# Side-chain replacements in a minibinder against 7,8-dihydroneopterin aldolase

The target is bacterial 7,8-dihydroneopterin aldolase.

Target sequence: MEAKLKLENIEIYAYHGCLEHERKVGNRFRVDFECVYPALSAATSDNLQDALDYSQIYALITREMAQSSNLLENVTYRILNAVRNEFPLITNASVTVAKYNPPLGGQVFASSITMSF

Starting binder sequence: SRIDELYARFLSAADVRYNAQNYLLSDDGLAAFRERKPEAAAAVRAAIRSRPLTDSDKNELARFSWFFYQAGDRDTADELADLIRER

All structures and outcomes are computed rather than measured, with each effect drawn from a comparison of predicted interfaces.

## Round 1: p.Gln21Val and p.Ser65Tyr

The binder replacements p.Gln21Val and p.Ser65Tyr are strongly disfavored by the calculation, leaving the starting design as the current lead. Originally, loop residue Gln21 grazes target Gln107, and Ser65 in helix 3 hydrogen-bonds to target His21. The variant cannot be placed reliably. Tyrosine may be too bulky beside that histidine, although neither change is isolated.

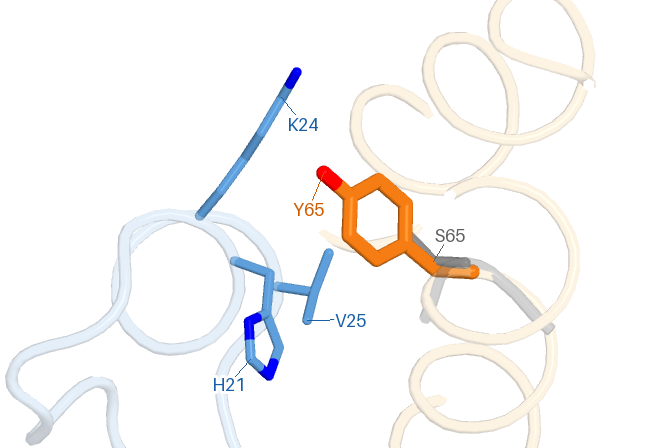
The p.Ser65Tyr site, with the old side chain gray, the new one orange, and target His21, Lys24 and Val25 blue. Throughout, dashed lines are the polar contacts of just the one model drawn; the description keeps to bonds found in a majority of the models.

## Round 2: p.Leu25Phe and p.Asn59Trp

Together, p.Leu25Phe and p.Asn59Trp are predicted to be tolerated without benefit, and are not kept. In helix 3, Asn59 rests against target Arg28; tryptophan also reaches target Tyr13 and hydrogen-bonds to target Asn27. Loop position 25 gives up packing on target Gln107, which binder Asn22 takes over, and only brushes target Gly105.

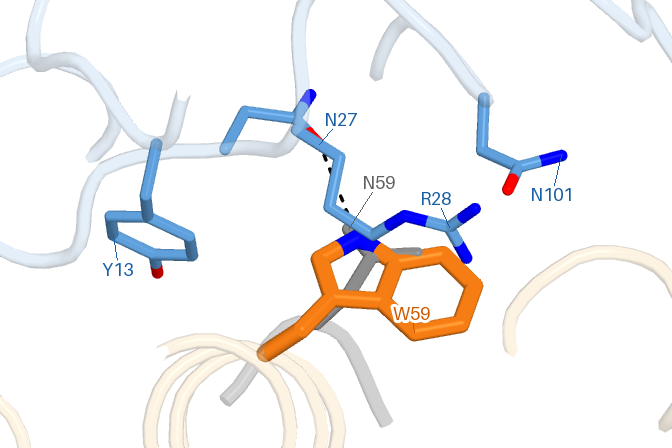
The p.Asn59Trp site with target Tyr13, Asn27 and Arg28.

## Round 3: p.Asp55Ile and p.Arg63Ile

Computed binding goes up with p.Asp55Ile and p.Arg63Ile, and both helix 3 changes enter the current lead. Asp55 packs against target Tyr13, whereas Ile55 also meets target Glu11 and Arg28. Position 63 loses a marginal contact with target Asn101. The gain plausibly comes from added nonpolar packing and the removal of a negative charge near target Glu11, but either replacement could contribute.

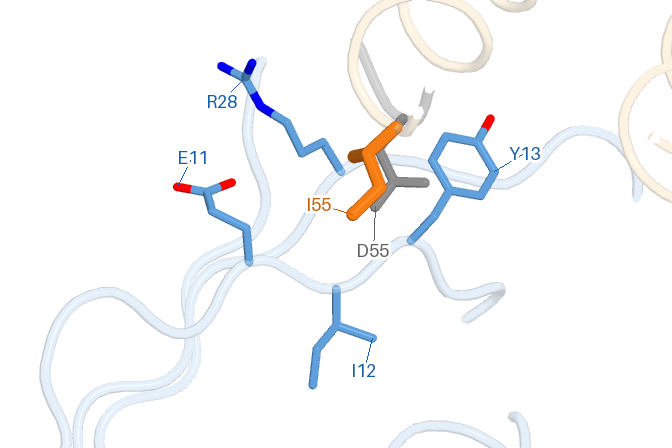
The p.Asp55Ile site with target Glu11, Tyr13 and Arg28.

## Round 4: p.Tyr69Thr and p.Asp78Tyr

With p.Tyr69Thr and p.Asp78Tyr, the design is a far poorer predicted binder and is discarded. In the current lead, Tyr69 in helix 3 lies against target His21, and Asp78 in helix 4 forms a salt bridge with target Lys24. No dependable complex emerges, perhaps because both the aromatic ring and the complementary charge are gone.

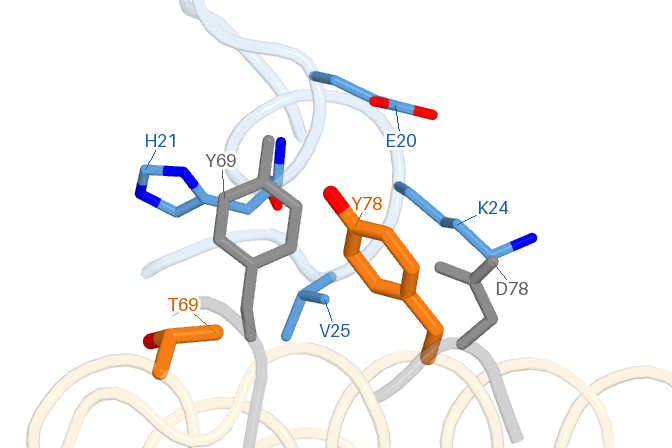
The p.Asp78Tyr and p.Tyr69Thr sites with target His21 and Lys24.

## Round 5: p.Asn22Thr and p.Ser65Leu

The pair p.Asn22Thr and p.Ser65Leu is predicted to be severely damaging and is dropped. Loop residue Asn22 only skims target Gln107, while leucine cannot reproduce the Ser65 hydrogen bond to target His21. The variant's placement is uncertain, but this result and round 1 suggest that position 65 suits a small polar residue.

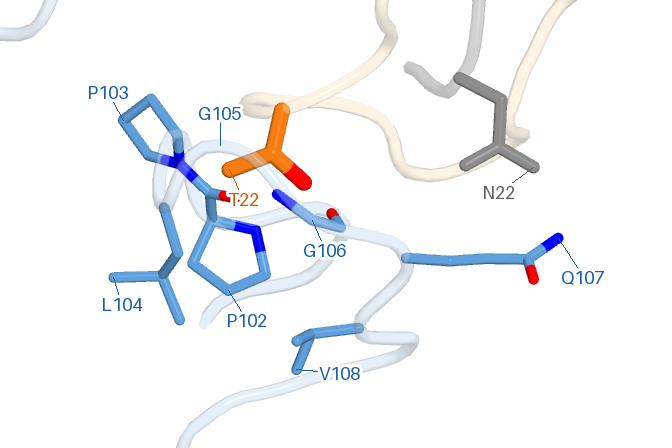
The p.Asn22Thr site, overlaid on the earlier pose, with target Pro102 through Val108.

## Round 6: p.Gln21Leu and p.Ala62Leu

Computed binding falls steeply with p.Gln21Leu and p.Ala62Leu, so the current lead stands. There, Gln21 packs against and hydrogen-bonds to target Asn101, and Ala62 in helix 3 touches target Val25. The variant has no trustworthy pose. A lost hydrogen bond or crowding by the branched Leu62 could be responsible.

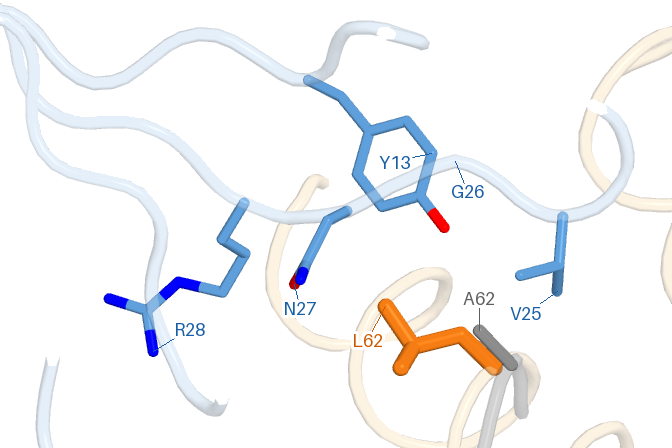
The p.Ala62Leu site with target Val25, Gly26 and Asn27.

## Round 7: p.Val16Pro and p.Arg51Glu

The loop replacements p.Val16Pro and p.Arg51Glu are favored by the calculation and carried forward. Neither position touches the target consistently, before or after, so contacts do not explain the gain. Proline may stiffen its loop.

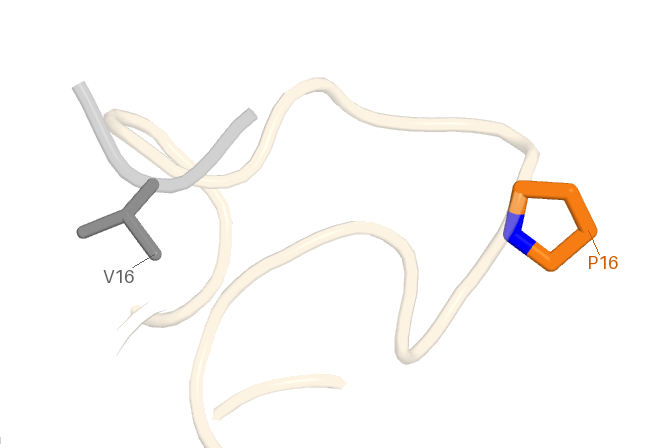
The p.Val16Pro site, with the old binder overlaid on the new pose and no target residue close enough to draw.

## Round 8: p.Pro38Asp, p.Asn59Gly and p.Ala62Gln

Combining p.Pro38Asp, p.Asn59Gly and p.Ala62Gln gives a better predicted binder, which becomes the current lead. Position 62 trades packing on target Val25 for a hydrogen bond to target Asn27. Gly59 gives up asparagine's packing on target Arg28, only grazing it and target Tyr13. Position 38 in helix 2 stays off the interface.

Elsewhere, binder Tyr23 now packs against target Pro102 and Pro103 and hydrogen-bonds to the latter's backbone. Glutamine's flexible, polar side chain may suit position 62 better than leucine does, although credit cannot be divided among the replacements.

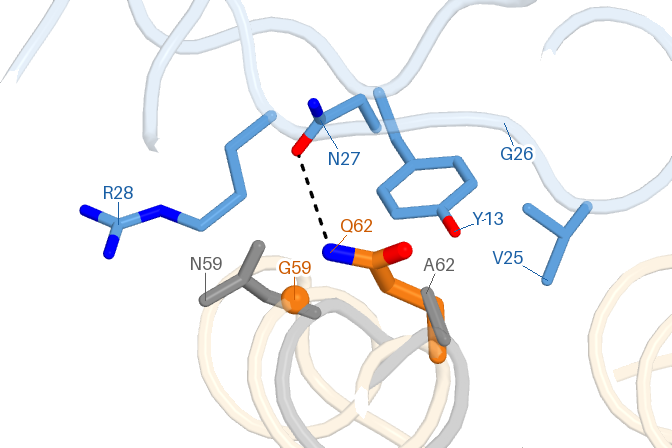
The p.Ala62Gln and p.Asn59Gly sites with target Tyr13, Val25, Asn27 and Arg28.

## Round 9: p.Asp4Ala and p.Ser56Glu

After p.Asp4Ala and p.Ser56Glu, computed binding is essentially level, and neither is retained. Position 4 in helix 1 has no steady contact, and position 56 in helix 3 loses a faint one with target Arg28. Binder Tyr23 shifts its hydrogen bonding from the backbone of target Pro103 and Leu104 to that of Asn101. Binder Gln62 gains packing on target Val25 and a hydrogen bond to the target Gly26 backbone, so gains and losses may cancel.

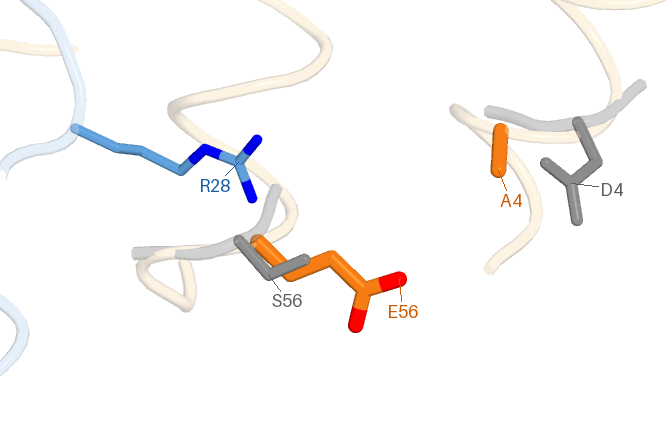
The p.Ser56Glu and p.Asp4Ala sites with target Arg28.

## Round 10: p.Leu24Tyr and p.Trp66His

The variant carrying p.Leu24Tyr and p.Trp66His is heavily disfavored by the calculation and set aside. Loop position 24 meets target Gly105 with either side chain. Trp66 in helix 3 spans target His21, Glu22, Val25 and Pro103, but the smaller histidine no longer reaches the proline. Binder Tyr23 also loses its hydrogen bonds to the target backbone. The large indole ring may be needed to bridge the target's helix and loop.

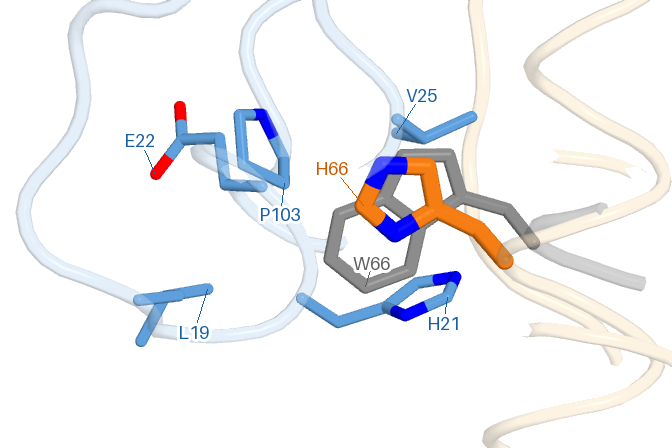
The p.Trp66His site with target His21, Glu22, Val25 and Pro103.

## Round 11: p.Asp4Ala and p.Asp57Glu

Introducing p.Asp4Ala and p.Asp57Glu is predicted to be neutral, and the current lead is unchanged. Neither position, in helices 1 and 3 respectively, engages the target steadily. Binder Gln62 gains packing on target Val25, while binder Tyr23 loses it on target Pro102 and binder Ile55 on target Ile12 and Tyr13. These contacts can apparently shift at little net cost.

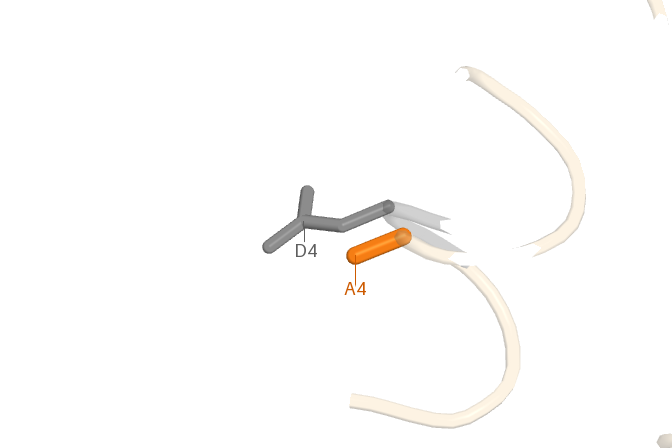
The p.Asp4Ala site, with no target residue close enough to draw.

## Round 12: p.Lys58Arg, p.Asp78Val and p.Ala81Trp

With p.Lys58Arg, p.Asp78Val and p.Ala81Trp, computed binding goes down sharply, and none is kept. In the current lead, Lys58 in helix 3 lies along target Tyr13, and Ala81 in helix 4 sits against target Lys24 and Val25. The variant finds no convincing arrangement. Valine cannot keep the Asp78 salt bridge to target Lys24, and tryptophan probably overfills the alanine's space.

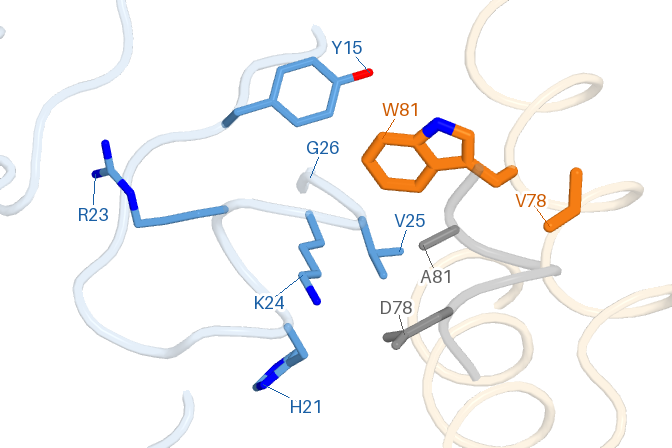
The p.Ala81Trp and p.Asp78Val sites with target Lys24 and Val25.

## Round 13: p.Tyr69Glu and p.Ile84Val

Pairing p.Tyr69Glu with p.Ile84Val yields a much poorer predicted binder, which is dropped. Ile84 in helix 4 makes only glancing contact with target Tyr13 and Val25, whereas Tyr69 packs against target His21. The new geometry is unreliable, but losing the aromatic ring, as in round 4, seems the likelier cause.

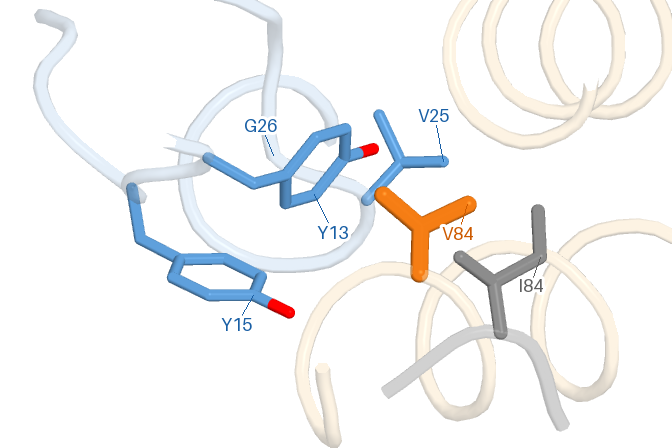
The p.Ile84Val site, overlaid on the earlier pose, with target Tyr13, Tyr15 and Val25.

## Round 14: p.Gln21Arg and p.Ile55Glu

Jointly, p.Gln21Arg and p.Ile55Glu are predicted to be highly damaging and are not adopted. In the current lead, Gln21 just reaches target Asn101, and Ile55 covers target Ile12 and Tyr13. The variant cannot be positioned with confidence. Glutamate may be a poor match for that largely nonpolar patch and may repel nearby target Glu11.

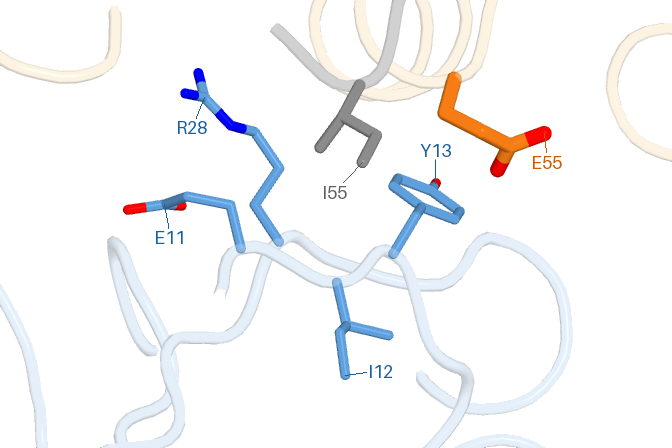
The p.Ile55Glu site with target Glu11, Ile12 and Tyr13.

## Round 15: p.Asn19His and p.Arg85Val

Computed binding goes down with p.Asn19His and p.Arg85Val, so the current lead remains. Loop position 19 moves from grazing target Gln107 to packing against it, and position 85 in helix 4 keeps its contact with target Tyr15. Binder Asp78 adds packing on target Lys24, but binder Tyr23 loses its hydrogen bond to the target Leu104 backbone. These mixed changes do not clearly explain the decline.

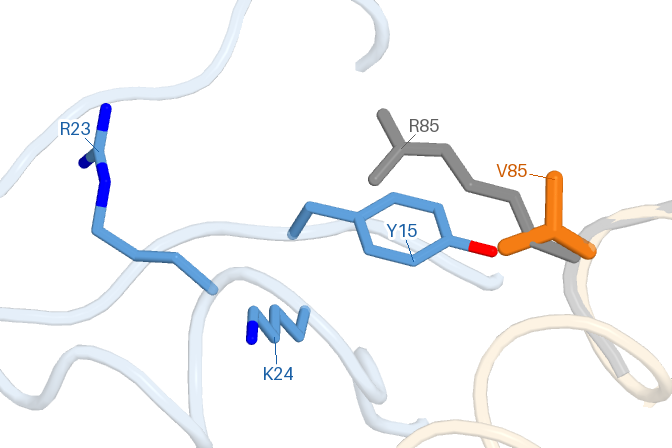
The p.Arg85Val site with target Tyr15, Arg23 and Lys24.

## Round 16: p.Ile55Glu and p.Ala81Met

The combination of p.Ile55Glu and p.Ala81Met is strongly disfavored by the calculation and is not retained. No reliable complex is obtained. Glutamate again replaces the isoleucine lying on target Ile12 and Tyr13, while methionine may crowd target Lys24 and Val25 where alanine fits. Either could account for the loss.

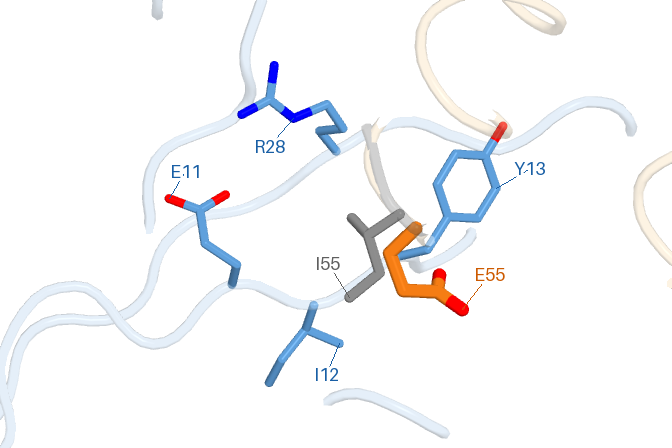
The p.Ile55Glu site, overlaid on the earlier pose, with target Glu11, Ile12 and Tyr13.

## The resulting design and what the predictions favor

The best design is that of round 8, carrying p.Val16Pro, p.Pro38Asp, p.Arg51Glu, p.Asp55Ile, p.Asn59Gly, p.Ala62Gln and p.Arg63Ile. It is a far better predicted binder than the starting design, with an interface modelled at moderate confidence.

Final binder sequence: SRIDELYARFLSAADPRYNAQNYLLSDDGLAAFRERKDEAAAAVRAAIRSEPLTISDKGELQIFSWFFYQAGDRDTADELADLIRER

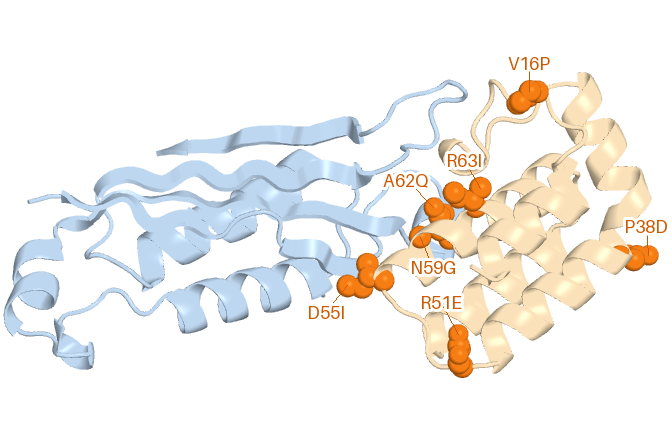
The whole final complex, with the target pale blue, the binder pale orange and side chains that differ from the start as orange spheres.

Because replacements always come in groups, preferences at single positions are inferred. On binder helix 3, the predictions favor nonpolar Ile55 and the long Lys58 side chain against target Tyr13, and polar Gln62 toward target Asn27. Around target His21 they favor small, hydrogen-bonding Ser65 and aromatic Trp66 and Tyr69, with the tryptophan extending to target Pro103.

On binder helix 4, they favor acidic Asp78 opposite target Lys24, small Ala81 against target Lys24 and Val25, and, tentatively, arginine over valine at position 85 beside target Tyr15. Binder Asn22, Tyr23 and Leu24 complete the modelled interface along the target loop from Pro102 to Gln107. The predictions disfavor designs with bulk at binder position 65 or 81, an acid at 55, a smaller ring at 66, no ring at 69, or no negative charge at 78, as well as every variant tried that replaces Gln21.